Researcher: The target is a bacterial YraN family protein: MNMKNLYLYGKLFTEDFFTNMKNLGKITESIAEKFLIKNGYKILEKNYWLKRYGEIDIIAKKDKIYYFYEVKALKENSIFDPSIHYSSQKKKRLEKLVLYYTNKHNIDEYIRGLITIKIGKKIKIKKYENV

The starting nanobody, numbered sequentially along its chain, is: QVQLQESGGGLVQAGGSLRLSCAASGTISSIVRSGWYRQAPGKEREFVATINIFGDITYADSVKGRFTISRDNAKNTVYLQMNSLKPEDTAVYYCAVFIGGSRSKRYWGQGTQVTVSS

In silico complex, binder last:
């Protein structure tokens, strides 16, 4: 199909709703990765998993600081509050994962962050640090 | 706030030994890693050794086999045993501790001079 870009977003989205939700996650993470690269980050890990502590979507580095980013897709008209997203239990799990990784790799400086992406007529990206 | 006090520096002949101490006080329950760094005149501060809350230890290649980091949790003190000292080890030695959380925070001691004469 030589008109891939026009048909891929319109037609495939409608026909495979459940498959498109899985693909939306991959597309969202790809957008976040490209955004970080454009802004001078080096990507170190994608979908880093640690049994018992869960997953972090992107580990990146800029200058001497390591960034641990979760990536979340948002509906176009949603209201998002990052303080509600991070329950105390989720913060504890993320902290343990980050402590494991930073100890293993001798990392001195890190920041946890969140990247939210709204996909509609335009892509809107927000980055939250110190989450 | 964490306060760090280094001690044990001094002048020693090549081949000799020194033991550095770093006592931590204040809000020490948040410390997840402690370490030693050093800075020679005209050079950038460099990593020497760290020990984390799990007891895992990492050394710079230049000091492996000669330096030993250890910790006494009852005294909130971290040690650096330096053996087979070389003139190249001459530097101000800094203790550092790391606080965990959403953003890492590192606290430095004031430093202690180590001078190794040939």
């Amino acid at each position: 199909m030589n008109m891939k870009n026009l048909y891929l977003y319109g037609k495939l989205f409608t026909e495979d709703f459940f498959t498109n939700m899985k693909n939306l996650g991959k597309i969202t993470e790809s957008i976040a990765e490209k955004f970080l690269i454009k802004n001078g980050y080096k990507i170190l890990e994608k979908n880093y998993w640690l049994k018992r502590y869960g997953e972090i979507d992107i580990i990146a580095k800029k200058d001497k600081i390591y960034y641990f980013y979760e990536v979340k897709a948002l509906k176009e008209n949603s209201i998002f509050d990052p303080s509600i997203h991070y329950s105390s239990q989720k913060k504890k799990r993320l902290e343990k994962l980050v402590l494991y990784y930073t100890n293993k790799h001798n990392i001195d400086e890190y920041i946890r962050g969140l990247i939210t992406i709204k996909i509609g007529k335009k892509i809107k990206i927000k980055k939250y640090e110190n989450v | 706030q964490v306060q760090l006090q280094e001690s044990g520096g001094g002048l020693v002949q090549a081949g000799g030994s020194l033991r550095l101490s770093c006592a931590a006080s204040g809000t020490i329950s948040s410390i997840v890693r402690s370490g030693w760094y050093r800075q020679a005149p005209g050079k950038e501060r460099e990593f020497v050794a760290t020990i984390n809350i799990f007891g895992d230890i990492t050394y710079a290649d230049s000091v492996k086999g000669r330096f030993t980091i250890s910790r006494d949790n009852a005294k909130n003190t971290v040690y650096l045993q330096m053996n087979s000292l070389k003139p190249e080890d001459t530097a101000v030695y800094y203790c550092a501790v790391f606080i965990g959380g959403s953003r890492s925070k590192r606290y430095w001691g004031q430093g202690t001079q180590v001078t190794v004469s040939s």

Modeller: Every structure here is modelled, and every binding outcome is predicted from that modelled interface rather than measured.

Researcher: What does R103->S do in the binder's CDR3?

Modeller: It gives a poorer predicted binder. Binder R103 rests against target I111, and serine is probably too short to do so, though the variant has no reliable pose to confirm this.

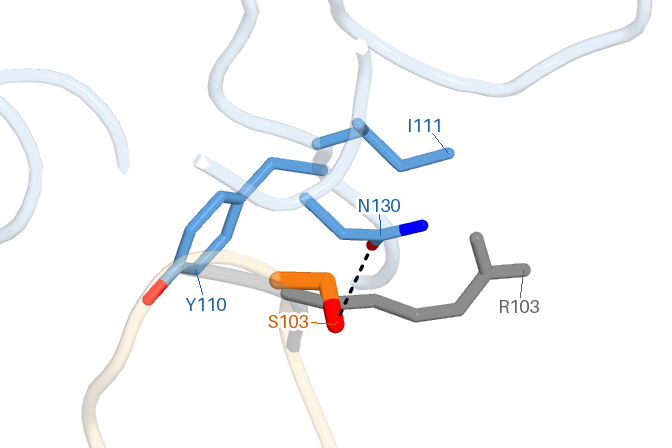
R103->S, with the old side chain gray, the new one orange, and target Y110, I111 and N130 blue. The close-ups each come from a single predicted structure, whose polar contacts are dashed; only those that persist from model to model count as bonds in the text.

Researcher: And T58->N/R106->Y, in CDR2 and CDR3?

Modeller: The modelled interaction gets much weaker. Binder T58 has no steady partner, whereas R106 forms a salt bridge with target D108. The new arrangement is uncertain, but losing that positive charge is the likelier cause.

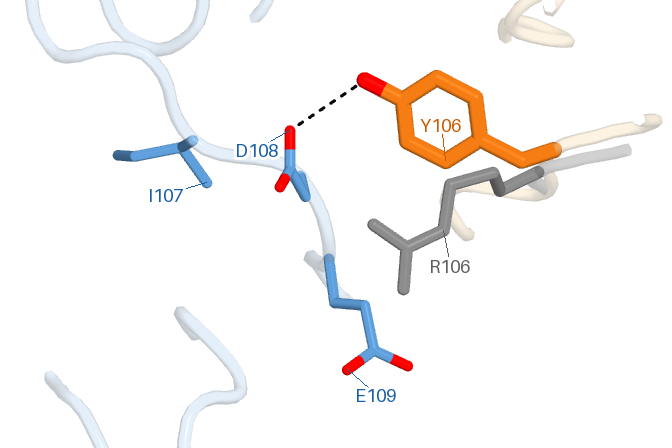
R106->Y beside target I107, D108 and E109.

Researcher: What about R33->K/S104->N, in CDR1 and CDR3?

Modeller: This is a far poorer predicted binder. Binder R33 hydrogen-bonds to the target backbone at I107, and binder S104 does so at D108 and Y110. Neither new residue can be placed reliably. Lysine may miss arginine's bonding geometry, or asparagine may crowd the backbone.

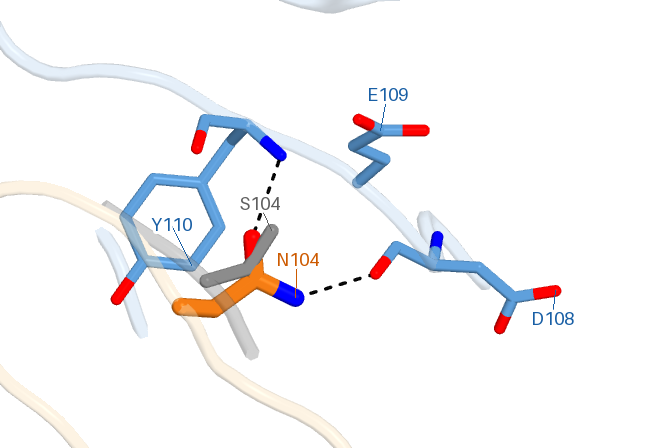
S104->N beside target D108, E109 and Y110.

Researcher: How does G101->L/R103->K fare in CDR3?

Modeller: It is expected to be a weaker binder. Binder G101 bonds through its backbone to target Y110, while R103 touches target I111. With the new contacts unresolved, either leucine's bulk or lysine's different shape could be responsible.

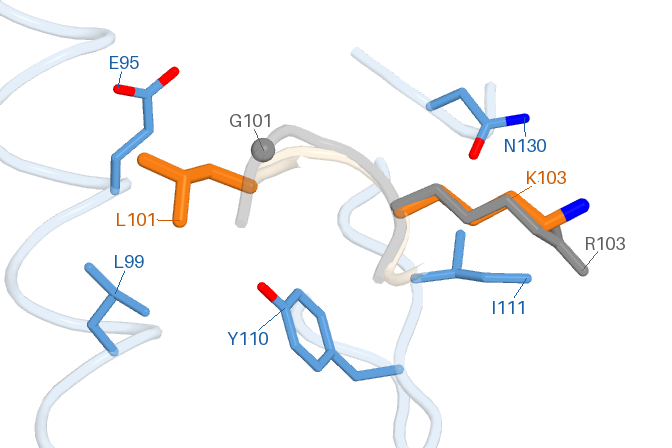
G101->L/R103->K near target E95, L99, Y110 and I111.

Researcher: And G100->Y/R103->Y, in the same loop?

Modeller: The modelled interaction gets far weaker. Binder G100 only grazes target E95 and Y110, so its value may lie in flexibility. R103's contact with target I111 is also at stake, but no dependable pose emerges.

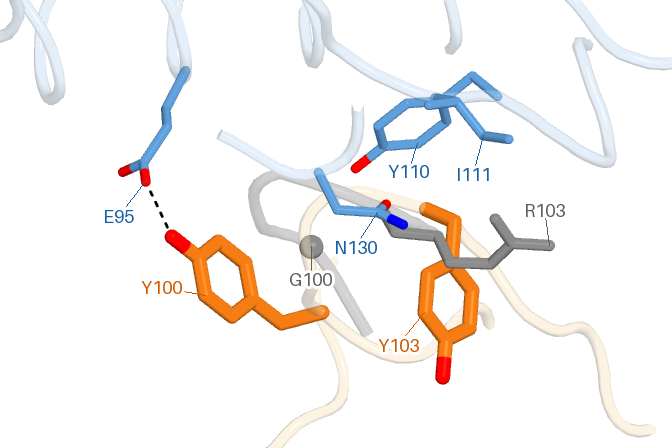
G100->Y/R103->Y near target E95, Y110, I111 and N130.

Researcher: What happens with S104->R/R106->H?

Modeller: It is a much poorer predicted binder. Arginine may not fit where binder S104 meets the target backbone, and mostly neutral histidine is unlikely to keep R106's salt bridge with target D108. The variant's placement is unclear.

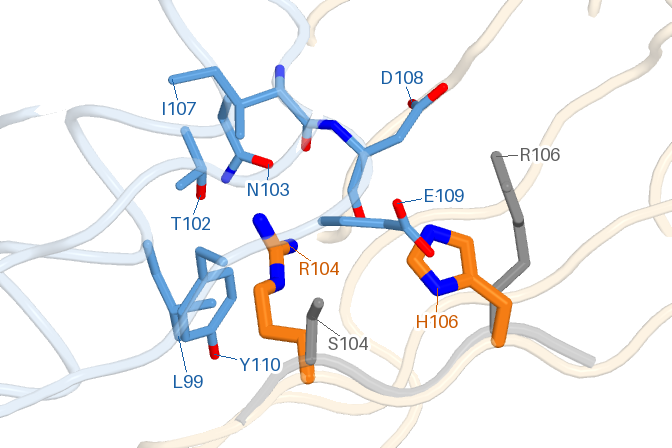
S104->R/R106->H laid onto the earlier design's pose, near target I107, D108, E109 and Y110.

Researcher: What does F98->M/R103->V give in CDR3?

Modeller: The modelled interaction gets weaker. Binder F98 lies against target D108, and R103 against target I111. The new contacts are uncertain, but hydrophobic character alone seems insufficient to replace this pair.

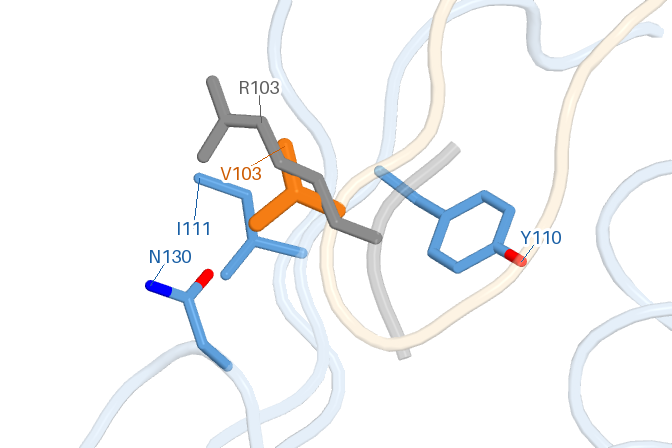
R103->V beside target Y110, I111 and N130.

Researcher: And R33->F/R106->G?

Modeller: A far weaker binder is expected. No trustworthy pose results, but phenylalanine cannot reproduce binder R33's hydrogen bond to target I107, and glycine has no charge to pair with target D108.

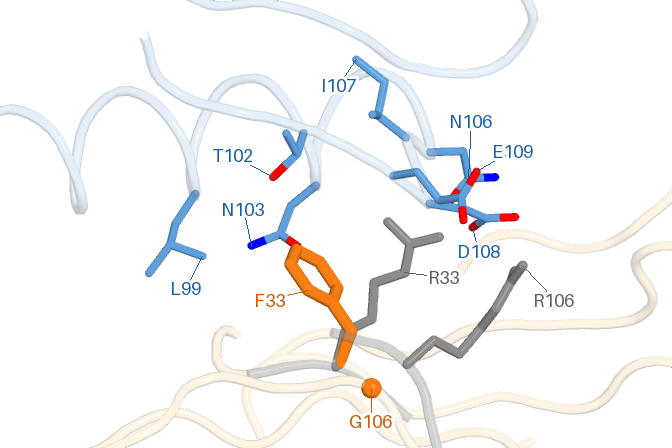
R33->F/R106->G laid onto the earlier design's pose, near target L99, T102, I107 and D108.

Researcher: How about T58->S/R103->Y?

Modeller: It is a poorer predicted binder, so the start remains the best design so far. The variant's geometry is unsettled, but disturbing binder R103's contact with target I111 is a plausible cause. The larger drop with G100->Y/R103->Y suggests that G100->Y carries its own cost.

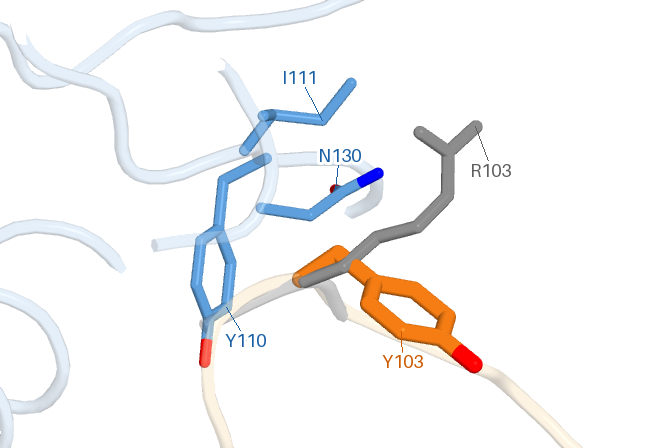
R103->Y beside target Y110, I111 and N130.

Researcher: And V32->F/G101->D, in CDR1 and CDR3?

Modeller: This is expected to be a weaker binder. Binder V32 touches target L99, and G101 bonds to target Y110. Phenylalanine might crowd L99, or aspartate might repel target E95, but neither is placed with confidence.

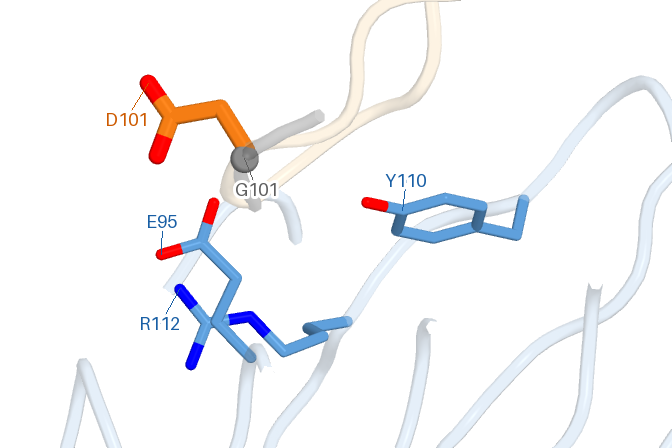
G101->D near target E95, Y110 and R112.

Researcher: What about S30->R/F54->Y, in CDR1 and CDR2?

Modeller: It is a better predicted binder and becomes the best design so far. Neither old residue has a steady contact, nor does R30. Binder Y54, however, hydrogen-bonds to target E95 and lies against K96 and L99 on the target helix, while binder T50 meets target N103. The added hydroxyl plausibly helps, though the replacements are not tested separately.

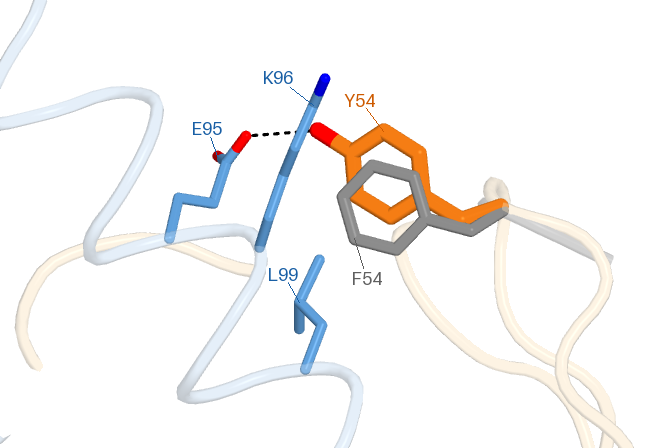
F54->Y near target E95, K96 and L99, with the old binder laid onto the new pose.

Researcher: On that design, what does I53->Y/D56->G do in CDR2?

Modeller: The modelled interaction gets weaker. Binder position 53 touches target L99 either way, but glycine loses D56's backbone hydrogen bond to target N103. Framework contacts with target N106 also go, and new salt bridges elsewhere apparently do not compensate.

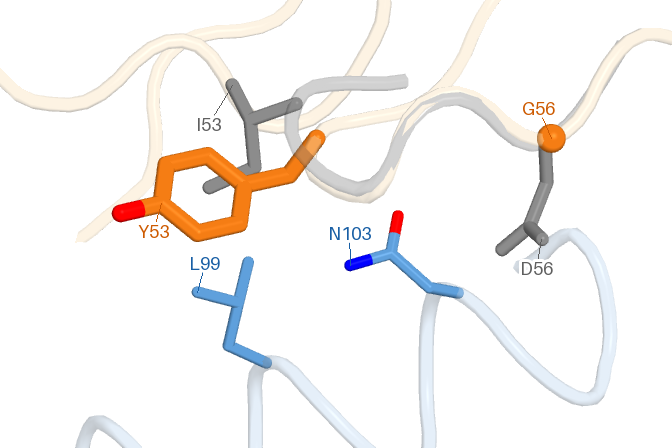
I53->Y/D56->G near target L99 and N103, with the old binder laid onto the new pose.

Researcher: And D56->Y alone?

Modeller: Predicted binding is about the same, so it is not kept. Tyrosine retains the backbone bond to target N103, hydrogen-bonds to target Y53 and touches target Y100. Binder I53 loses its contact with target L99, perhaps offsetting those gains.

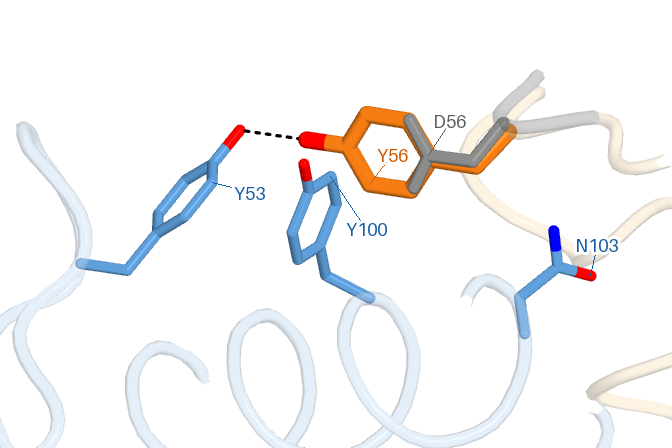
D56->Y beside target Y53, Y100 and N103.

Researcher: How does G101->S fare?

Modeller: It is expected to be a stronger binder and is carried forward. Serine keeps the backbone bond to target Y110 and adds a hydrogen bond to target E95, which also pairs with binder R30. A small, neutral hydroxyl may suit this spot better than leucine or aspartate.

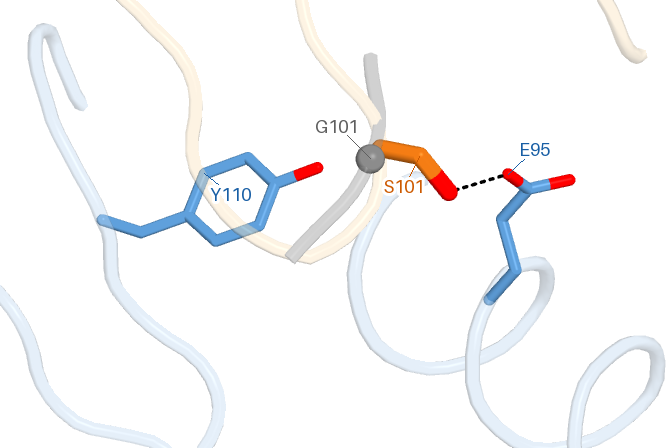
G101->S beside target E95 and Y110.

Researcher: What about K105->N in CDR3?

Modeller: That is a poorer predicted binder. Binder K105 only brushes target E109, and asparagine has no steady contact. Lost charge attraction may matter, as may losses elsewhere, including binder R30's salt bridge with target E95.

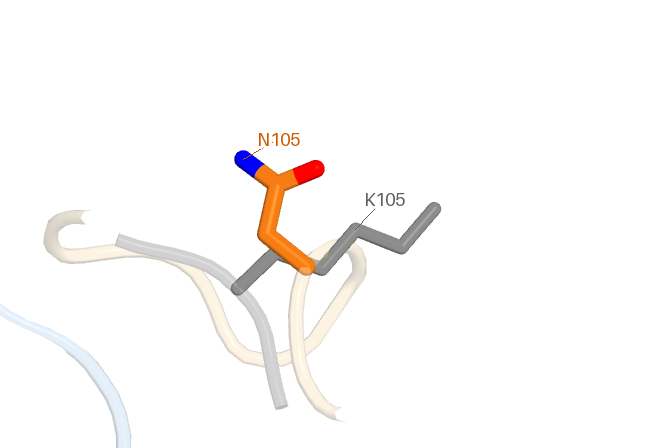
K105->N, with the old binder laid onto the new pose and no target residue close enough to draw.

Researcher: And R106->Q?

Modeller: The modelled interaction gets much weaker. Glutamine hardly reaches target D108 and cannot form arginine's salt bridge. Binder R33 pairs with D108 instead without rescuing the variant, suggesting that arginine matters specifically at binder position 106.

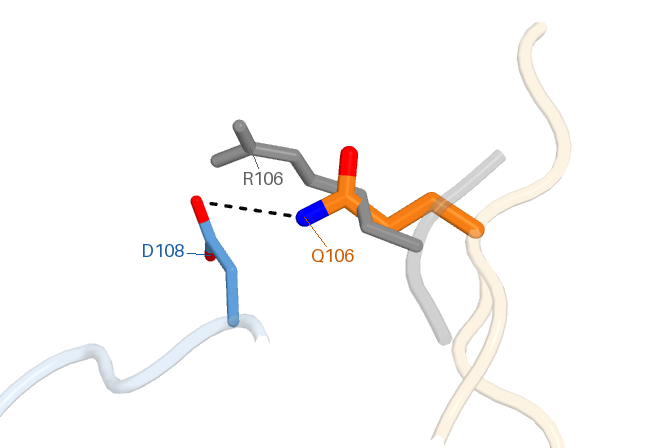
R106->Q beside target D108.

Researcher: What does S102->A/S104->G give?

Modeller: It is a far better predicted binder, and both replacements are kept. Binder A102 retains backbone pairing with target R112, gives up serine's hydrogen bond to target N130, and nestles against N130 and V131. Binder G104 keeps backbone pairing with target Y110, while binder R33 shifts its bonds to target L99 and T102. Smaller side chains may let CDR3 settle along the target strand, though neither replacement can be credited alone.

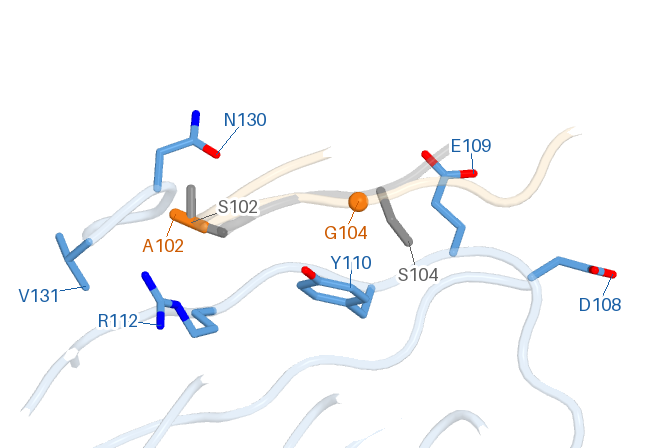
S102->A/S104->G near target Y110, R112, N130 and V131.

Researcher: And R33->T/K105->Y?

Modeller: This is expected to be a much weaker binder. Threonine merely skims target L99, losing R33's hydrogen bonds to target L99 and T102. Binder Y105 adds a hydrogen bond to target E109, so the loss of arginine's reach is the likelier problem.

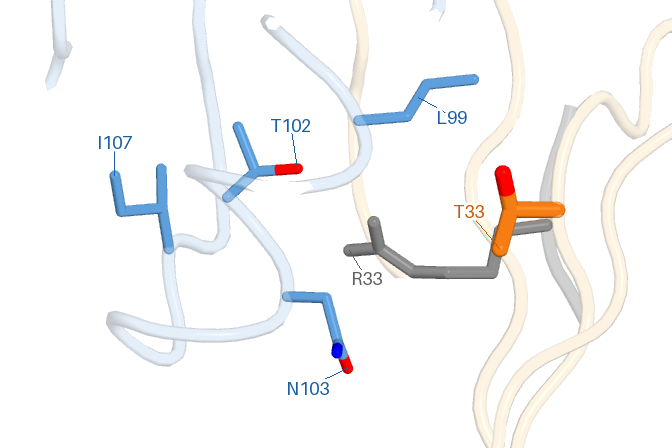
R33->T near target L99, T102, N103 and I107.

Researcher: Which design is best overall?

Modeller: The one carrying S30->R/F54->Y/G101->S/S102->A/S104->G, a far better predicted binder than the start, with a confidently modelled interface: QVQLQESGGGLVQAGGSLRLSCAASGTISRIVRSGWYRQAPGKEREFVATINIYGDITYADSVKGRFTISRDNAKNTVYLQMNSLKPEDTAVYYCAVFIGSARGKRYWGQGTQVTVSS

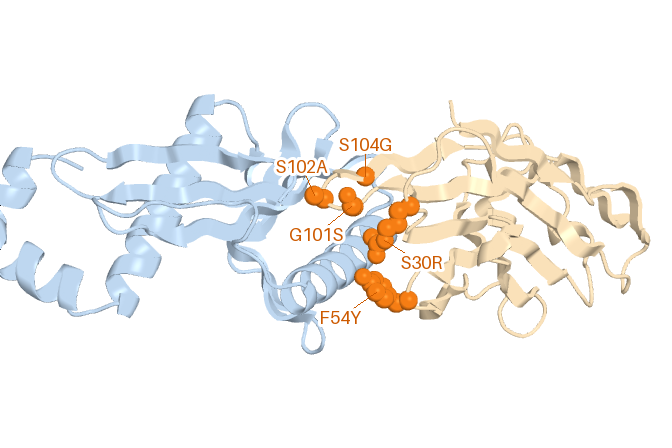
The final complex, with the target pale blue, the binder pale orange and side chains that differ from the start as orange spheres.

Researcher: What does this target want from a binder?

Modeller: The predictions favor a CDR3 whose backbone pairs with target D108, Y110 and R112, with small residues at binder positions 101, 102 and 104. They also favor binder R106 for its salt bridge with target D108, and retaining binder F98, R103 and K105 for packing. Against the target helix, they favor the long, hydrogen-bonding binder R33, compact V32 on target L99, and binder Y54 and R30 engaging target E95. They argue against removing the binder's arginines at 103 or 106 and, less certainly because those replacements come in pairs, against losing R33 or adding bulk at 100, 101 or 104.